Reading the interface between a nanobody and a RING-type E3 ubiquitin transferase

The surface this nanobody covers on its target, a RING-type E3 ubiquitin transferase from Pentapetalae, consists of two cysteine-bearing loops and one side of a helix. It offers leucines, a tryptophan and a methionine for nonpolar contact, backbone groups for hydrogen bonds, and a few charged side chains.

The target sequence is: MQQGASDADLNILPKYRFQASKDEEKANIAAGTMVPIETSSGYMANDQILSSEDAECCICLCPYEDGTELHALPCNHHFHSTCIVKWLKMNATCPLCKYNILKGNDQV

The starting nanobody is: QVQLQESGGGSVQPGGSLTLSCAASGYGFIIVTTGWFRQAPGKENEGVAAIDFDAGLTTYADSVKGRFTISRDNAKDTVYLRMNSLKPEDTAIYYCASLVRDIVTGKYRKYWGQGTQVTVSS

Structure prediction before any mutation:
Amino acid sequence: MQQGASDADLNILPKYRFQASKDEEKANIAAGTMVPIETSSGYMANDQILSSEDAECCICLCPYEDGTELHALPCNHHFHSTCIVKWLKMNATCPLCKYNILKGNDQV
Amino acid sequence: QVQLQESGGGSVQPGGSLTLSCAASGYGFIIVTTGWFRQAPGKENEGVAAIDFDAGLTTYADSVKGRFTISRDNAKDTVYLRMNSLKPEDTAIYYCASLVRDIVTGKYRKYWGQGTQVTVSS
């Protein structure tokens, strides 16, 4: 039985803003950086540099653009915030690796 | 390996409808997500719609919401894009792309089709 995440569950996920590489940077090597923004829980995460190959949402298959908000899941996969929120409300598991974000997930 | 074949393109008048198909063939893979993209002359490639093969979640570009519908047939490994109320602005080469997972290695790869032309003009 699939169980969706509540708004409270989603609010504790780390949020990021994608900063695209500037012209002076060699953009083909690194597409940009996921820069943390505050969550309602006050949790802070570290910057993450994304290669061109990784700077894309696996739900919509579209590349990240400068200023776009992202969520990361505890499994370290990332997505457009708008895409993953819709997904997690239907199914509280990572679209890629099926990690369950609700407490009580047992990996045995 | 995976091959994607688009079909269903053509010419229609404004307000018309077309249905595009994207059939995946090959072996040793599980389709995770298939999406449609389009590129009009002189413009960048843009995402149109995507559908997940597990839960069936759909996403749409704002410019096509309410007019286009994406659907899937998992038994045929095929995704459809029903395009209604077509506008001249929808004229483009439409491509499908699939994110797949290799069943042996577990690695993900993205494959693209060759494209199919859609022309909307009167």

Residues are numbered sequentially along each chain, without an antibody numbering scheme. Every structure described here, like every gain, loss or unchanged result, is a computational estimate rather than a measurement. Each candidate is made from the best design so far, called the template, and is compared with it. The starting nanobody is the first template.

Would G35N/T59I make the binder better? Probably not; it looks far worse. In the template, G35 in CDR1 only grazes target L61, and T59 in CDR2 brushes target I59 and C60. With both swaps, the nanobody has no reliable placement on the target. Asparagine may need room that glycine leaves free, but the loss cannot be assigned to either swap alone, and neither is kept.

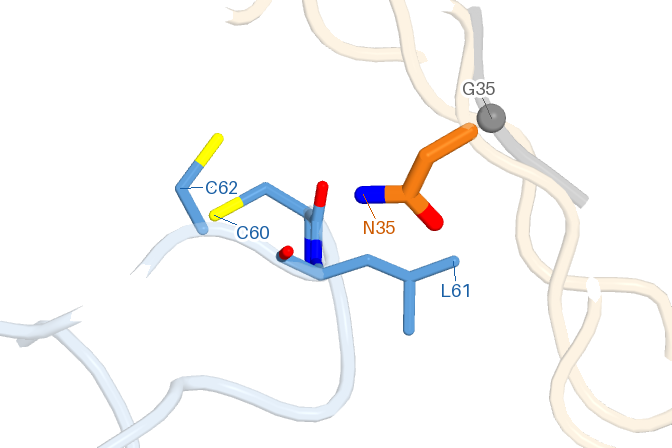
G35N is shown near target C60, L61 and C62, with the variant laid onto the template's pose, the old side chain gray, the new one orange and target residues blue. Only one of the repeated predictions is pictured each time, with dashes for its possible hydrogen bonds; the text follows the consensus of the predictions, so the two can differ.

Does binding go up, go down or stay flat after D54R? It is predicted to go down. D54 in CDR2 forms a salt bridge with target K98, whereas the arginine variant has no dependable bound arrangement. The likely reason is that reversing the charge replaces an attraction with a repulsion. The template keeps its aspartate.

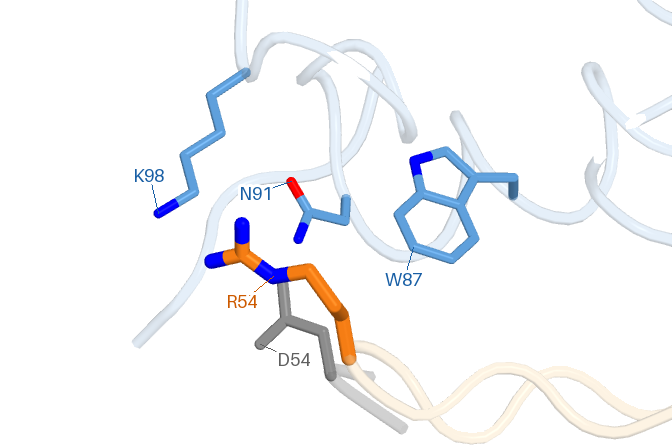
D54R is shown with target W87, N91 and K98.

Does the T34S variant hold on to the target more tightly? Seemingly yes; its predicted grip improves. This CDR1 position makes only glancing contact with target L61, both before and after the swap, so the contacts do not explain the gain. Serine keeps the hydroxyl and drops a methyl group, which may help the loop settle. T34S joins the template.

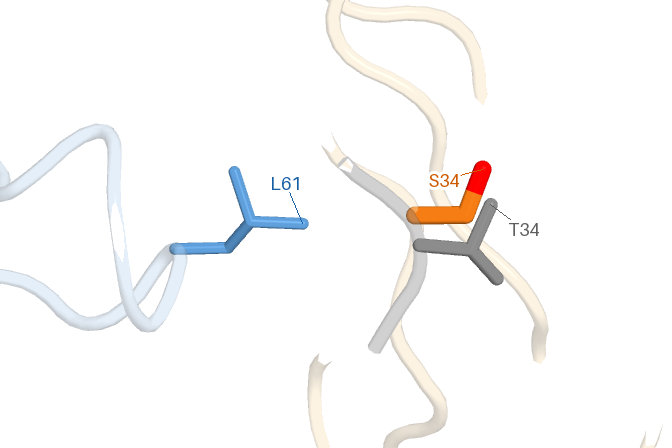
T34S is shown beside target L61.

Is the K110Y variant a stronger or weaker binder than the template? It is predicted to be far weaker. K110 in CDR3 lies against target E56 and forms a salt bridge with it. With tyrosine there, no convincing complex emerges. A neutral ring cannot supply the charge that the glutamate pairs with, and its rigid bulk may also fit poorly. Lysine stays.

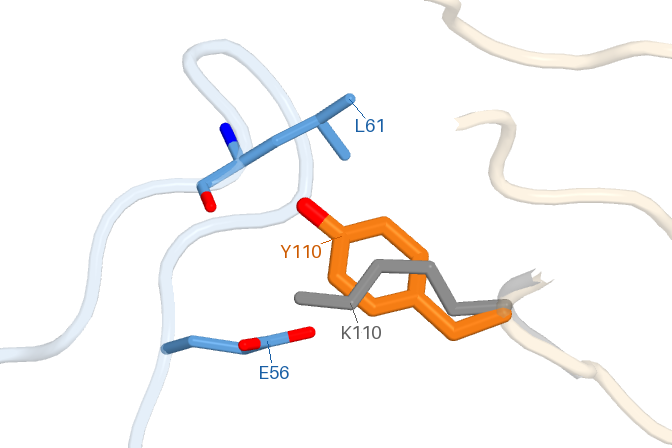
K110Y is shown with target E56 and L61, with the variant laid onto the template's pose.

Would D52N/A55I make the binder better? Probably, yes. Both CDR2 positions face W87 on the target's helix. Asparagine at 52 rests against the tryptophan as aspartate does, while isoleucine at 55 makes firm contact with a ring that alanine hardly reaches. Added nonpolar surface and the removal of a charge beside the ring could each help, though their shares cannot be separated. Both swaps are carried forward with T34S.

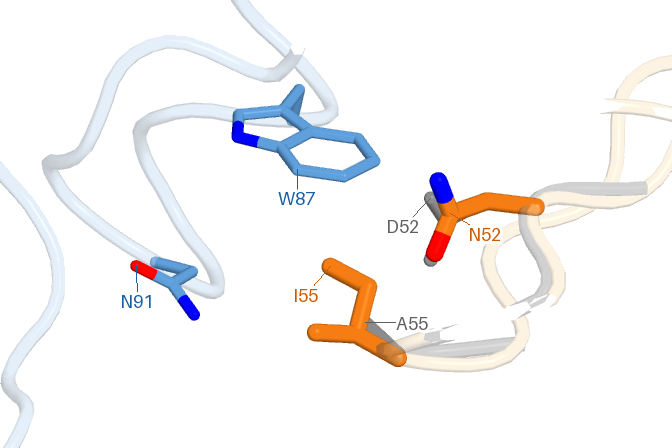
D52N/A55I is shown with target W87 and N91.

After K110R, is binding up, down or flat? The prediction is flat. Arginine preserves the salt bridge to target E56. It gives up lysine's close packing against that residue, but leans on target L61 and hydrogen-bonds to its backbone. Taken with the tyrosine result, this suggests that positive charge matters more at this CDR3 position than the exact shape carrying it. The template retains K110.

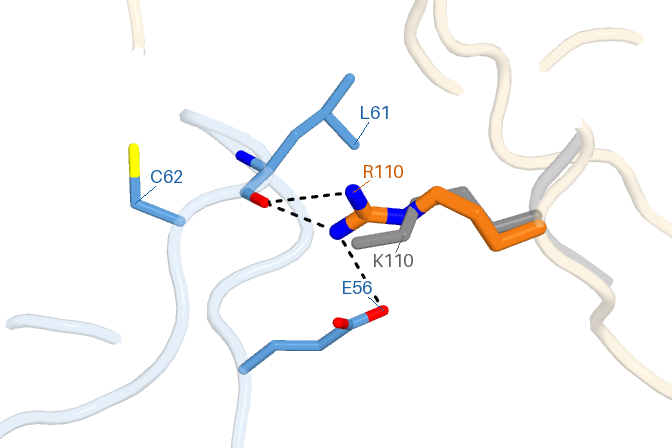
K110R is shown with target E56, L61 and C62.

Does the L99I variant grip the target more tightly? Seemingly not; its modelled hold loosens. L99 in CDR3 sits against target C58. Isoleucine keeps that contact and adds target L61, which binder A50 now also meets, so the contacts alone do not account for the decline. Branching next to the backbone may suit this site less well than leucine's shape. The swap is dropped.

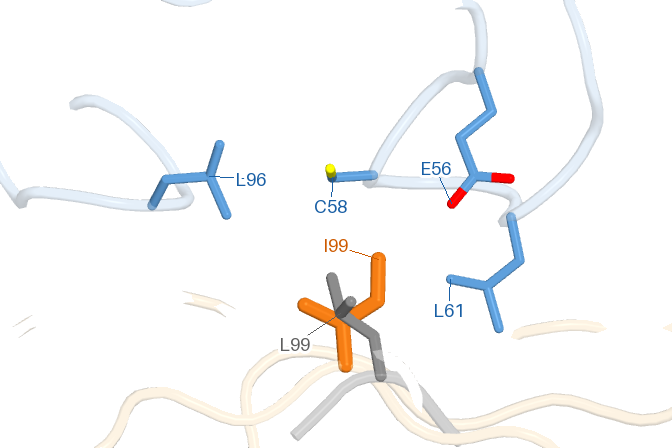
L99I is shown among target E56, C58, L61 and L96.

Is the L99N variant stronger or weaker than the template? Its computed binding is much weaker. Where leucine presses against target C58, asparagine merely skims target C58, L61 and L96. The two side chains are broadly similar in outline, but a polar amide probably gains little in these nonpolar surroundings to repay the water it must shed. L99 remains.

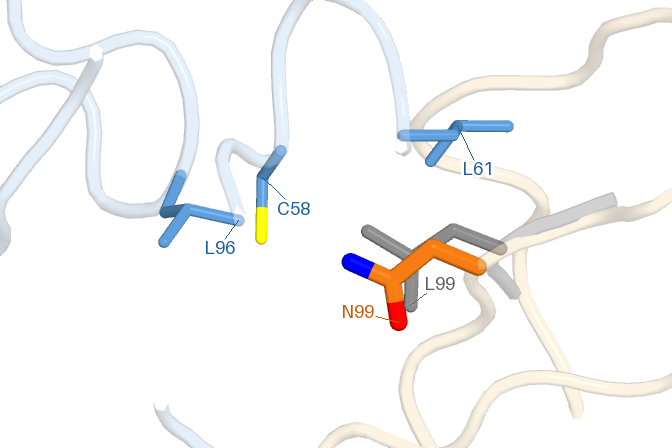
L99N is shown with target C58, L61 and L96.

Would T58F improve the binder? Probably not; it looks worse. Binder T58, in CDR2, uses its backbone to hydrogen-bond with target K86. Phenylalanine loses that bond and finds no lasting contact with the target. A side chain can influence where its own backbone lies, so the ring may shift this stretch without offering anything in return. Threonine is retained.

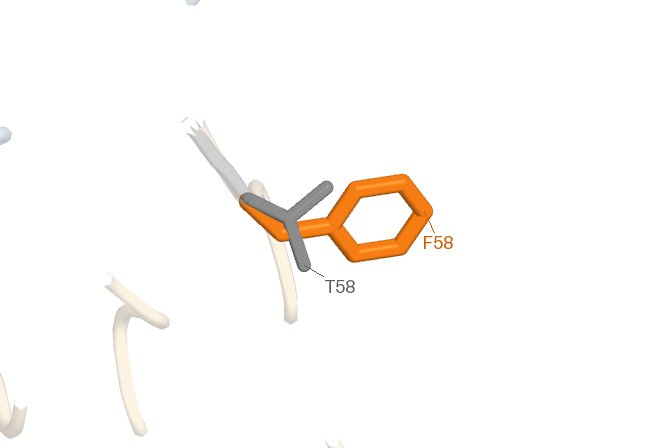
T58F is shown with no target residue close enough to be drawn.

Does N52F send binding up or down, or leave it flat? It sends predicted binding sharply down. N52 in CDR2 contacts target W87, and phenylalanine extends that reach to target C58, I59 and P95. Meanwhile, binder L57 loses its contact with target K86. One reading is that the large ring wedges between the target's loops and helix and disturbs the seating of CDR2, so touching more residues need not mean fitting better. N52 stays.

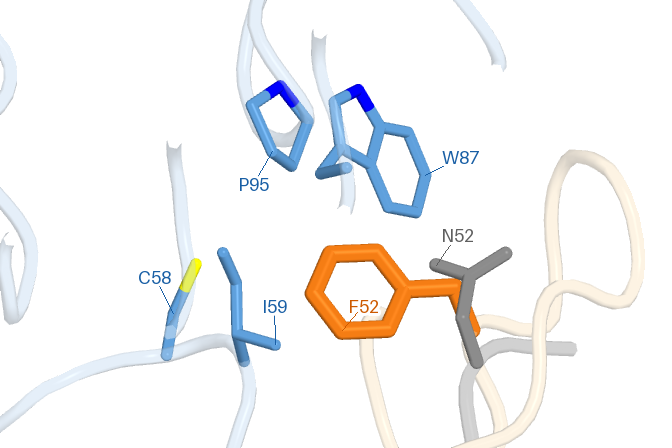
N52F is shown among target C58, I59, W87 and P95.

Does the L57F variant hold the target more firmly? Seemingly yes; the computed grip tightens. L57 in CDR2 lies across K86, W87 and M90 of the target's helix. Phenylalanine keeps these partners and also reaches target I59. The backbone hydrogen bond from binder T58 to target K86 disappears, but fuller coverage of this largely nonpolar patch appears to outweigh it. L57F enters the template.

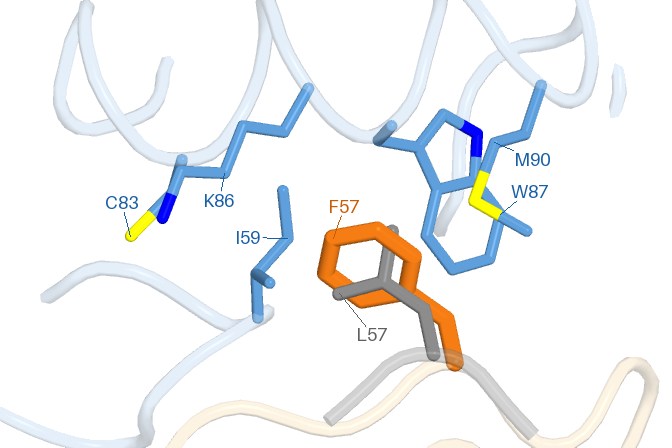
L57F is shown with target I59, C83, K86, W87 and M90.

Is the T33I variant a stronger or weaker binder than this template? It is expected to be weaker. T33 in CDR1 hydrogen-bonds to the backbone of target C58 and rests against target L61. Isoleucine touches both but has no hydroxyl for the bond. In addition, framework residue F37 parts from target C62, and binder K110 loses the hydrogen bond it makes in this template to the backbone of target L61. The threonine probably helps position the nanobody along this loop, and it is kept.

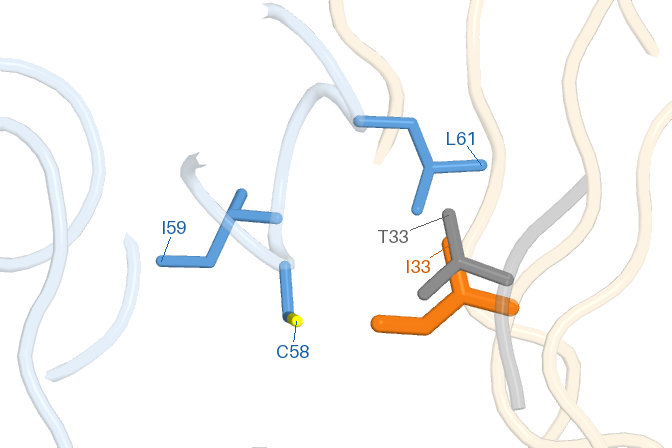
T33I is shown with target C58, I59 and L61.

Would A97V make the binder better? Probably not; it looks unchanged. At the base of CDR3, alanine and valine alike scarcely reach target L61. Elsewhere, binder A50 gains contact with that leucine while binder K110 loses its hydrogen bond to the leucine's backbone. These shifts may offset each other or simply matter little. The template keeps A97.

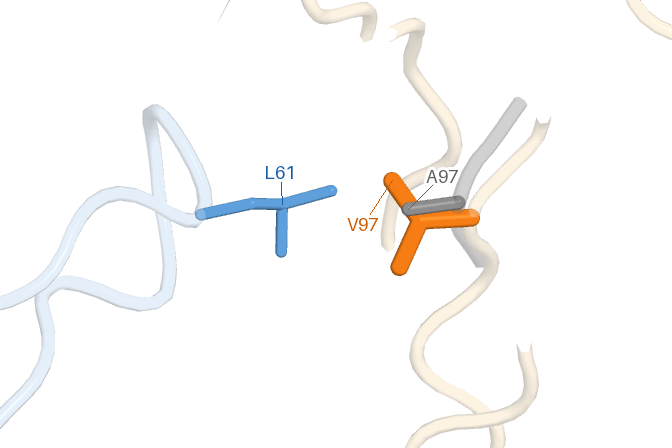
A97V is shown beside target L61.

Is binding up, down or flat after A50G? It is modelled as down. The methyl group of A50 in CDR2 sits against target C60, and glycine leaves no persistent contact. Removing even this small group probably opens a gap, and glycine may also make the backbone more mobile. Alanine stays.

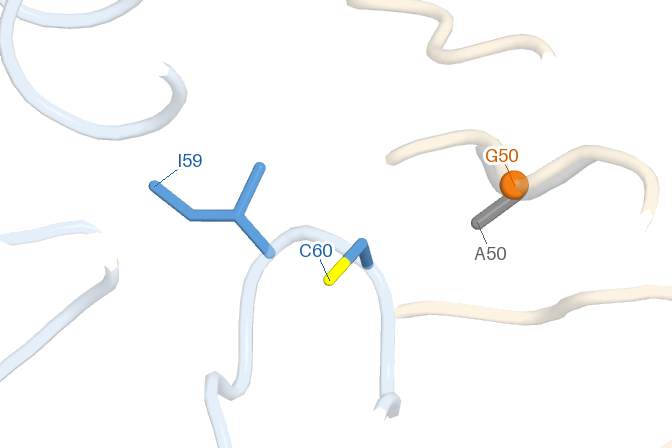
A50G is shown with target I59 and C60.

Does the S34G variant cling to the target more tightly? Seemingly not; its predicted grip stays similar. Serine and glycine both just brush target L61. The hydroxyl therefore seems dispensable at this CDR1 position, which fits the idea that the earlier gain over threonine comes from reduced bulk. S34 remains in the template.

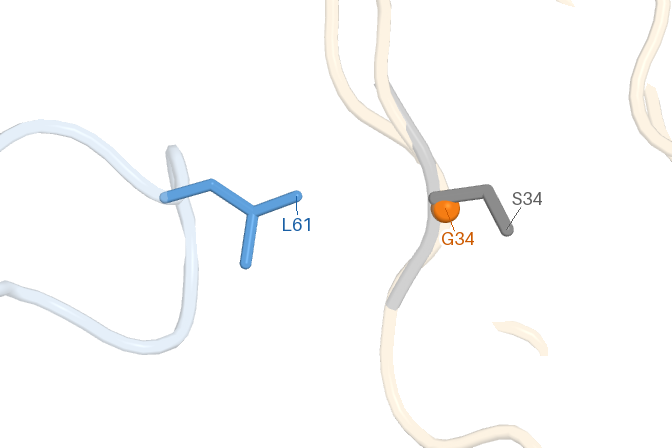
S34G is shown beside target L61.

Is the S34W/G35I variant stronger or weaker than the template? It is far weaker in the prediction. Two small CDR1 residues at the edge of contact with target L61 become bulky ones, and the nanobody can no longer be placed with confidence. Crowding, within the nanobody or against the target's loop, is a plausible cause. Both candidates that enlarge G35 fare very poorly, but each carries a second swap, so neither isolates that position. The pair is discarded.

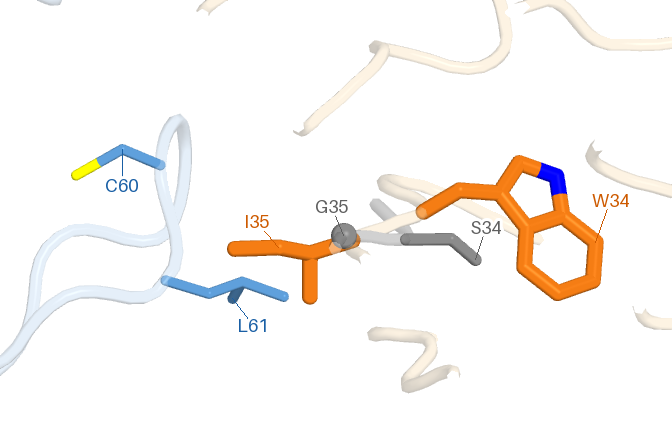
S34W/G35I is shown with target C60 and L61.

Would F57W give a better binder? Probably not; it looks worse. Tryptophan at this CDR2 position keeps phenylalanine's contacts with target I59, K86 and W87 but loses target M90. Of the three side chains tried here, only phenylalanine reaches both target I59 and M90, which suggests that the patch rewards a particular shape more than sheer size. F57 is retained.

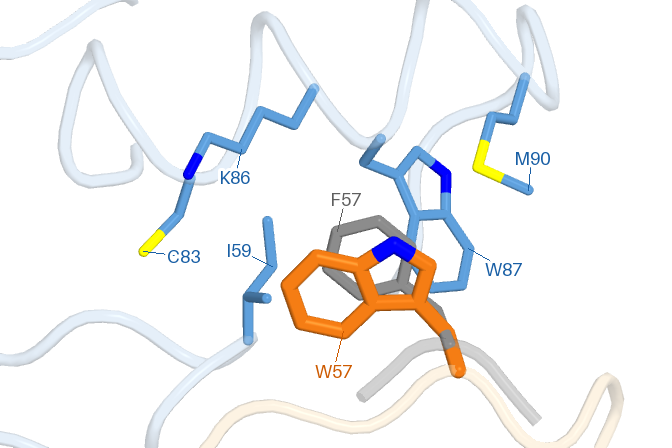
F57W is shown with target I59, C83, K86, W87 and M90.

Does binding rise, fall or stay flat after L99A/Y108R? It is predicted to fall. In CDR3, alanine at 99 gives up leucine's contact with target C58 and only grazes target L61. Arginine at 108 still lies against target L96 but lacks tyrosine's hydrogen bond to that residue's backbone. The earlier results at 99 make the shortened side chain a reasonable suspect, although the arginine may contribute too. Neither swap is adopted.

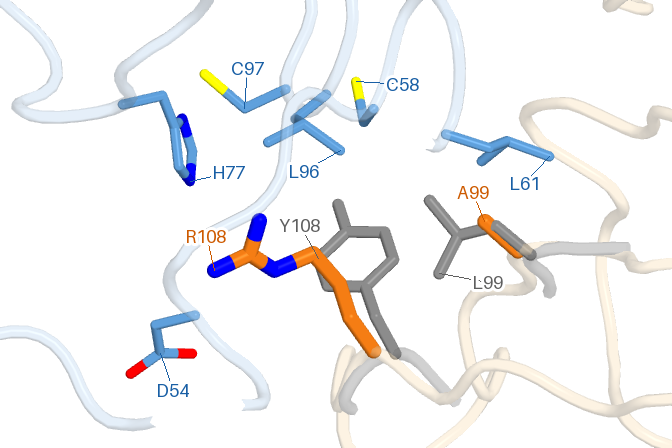
L99A/Y108R is shown with target residues including C58, L61, L96 and C97.

Does the Y108F variant hold on more tightly? Seemingly not; its computed grip is about the same. Phenylalanine preserves the packing against target L96 and, lacking a hydroxyl, loses the hydrogen bond to its backbone. That bond apparently adds little as long as the ring stays in place on this part of CDR3. The template keeps Y108.

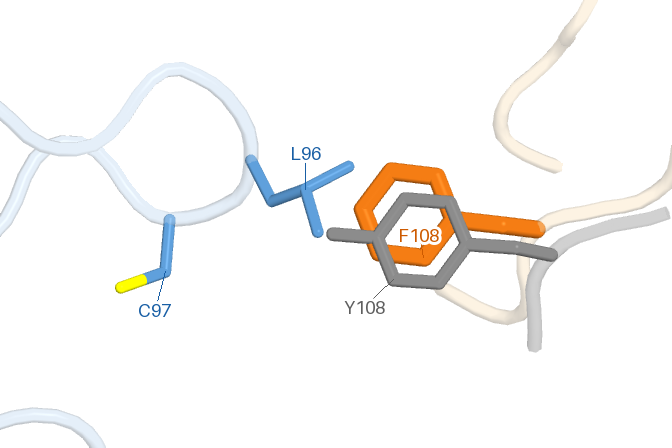
Y108F is shown with target L96 and C97.

The best design overall carries T34S/D52N/A55I/L57F. It is predicted to bind far better than the starting nanobody, with moderate confidence in the modelled interface.

Its sequence is: QVQLQESGGGSVQPGGSLTLSCAASGYGFIIVTSGWFRQAPGKENEGVAAINFDIGFTTYADSVKGRFTISRDNAKDTVYLRMNSLKPEDTAIYYCASLVRDIVTGKYRKYWGQGTQVTVSS

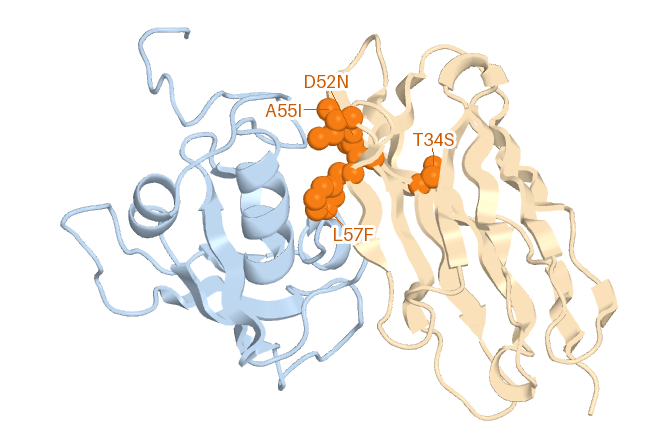
The whole final complex is shown with the target pale blue, the binder pale orange and the side chains that differ from the start as orange spheres.

Against the target's helix, the predictions favor well-fitted nonpolar side chains from CDR2. Phenylalanine at 57 spans target I59, K86, W87 and M90, and does better than leucine or tryptophan. Isoleucine at 55 meets target W87 and N91, and is favored as a pair with a compact, neutral asparagine at 52.

Along the target's loops, the predictions favor threonine at 33 for its hydrogen bond to the backbone of target C58, leucine at 99 against that same cysteine, and alanine at 50 against target C60. Binder F37 covers target L61 and C62, though no swap tests it, and either tyrosine or phenylalanine at 108 serves against target L96. Complementary charges complete the interface, with aspartate at 54 for target K98 and lysine or arginine at 110 for target E56.

The predictions also favor keeping binder position 34 small and, less certainly, leaving glycine at 35. They weigh against reversing the charge at 54 or removing it at 110, placing phenylalanine at 52 or 58, and putting a polar or differently branched residue at 99. On this surface, added bulk appears to pay only where it fits, at the binder positions that lie over target W87 and its neighbors.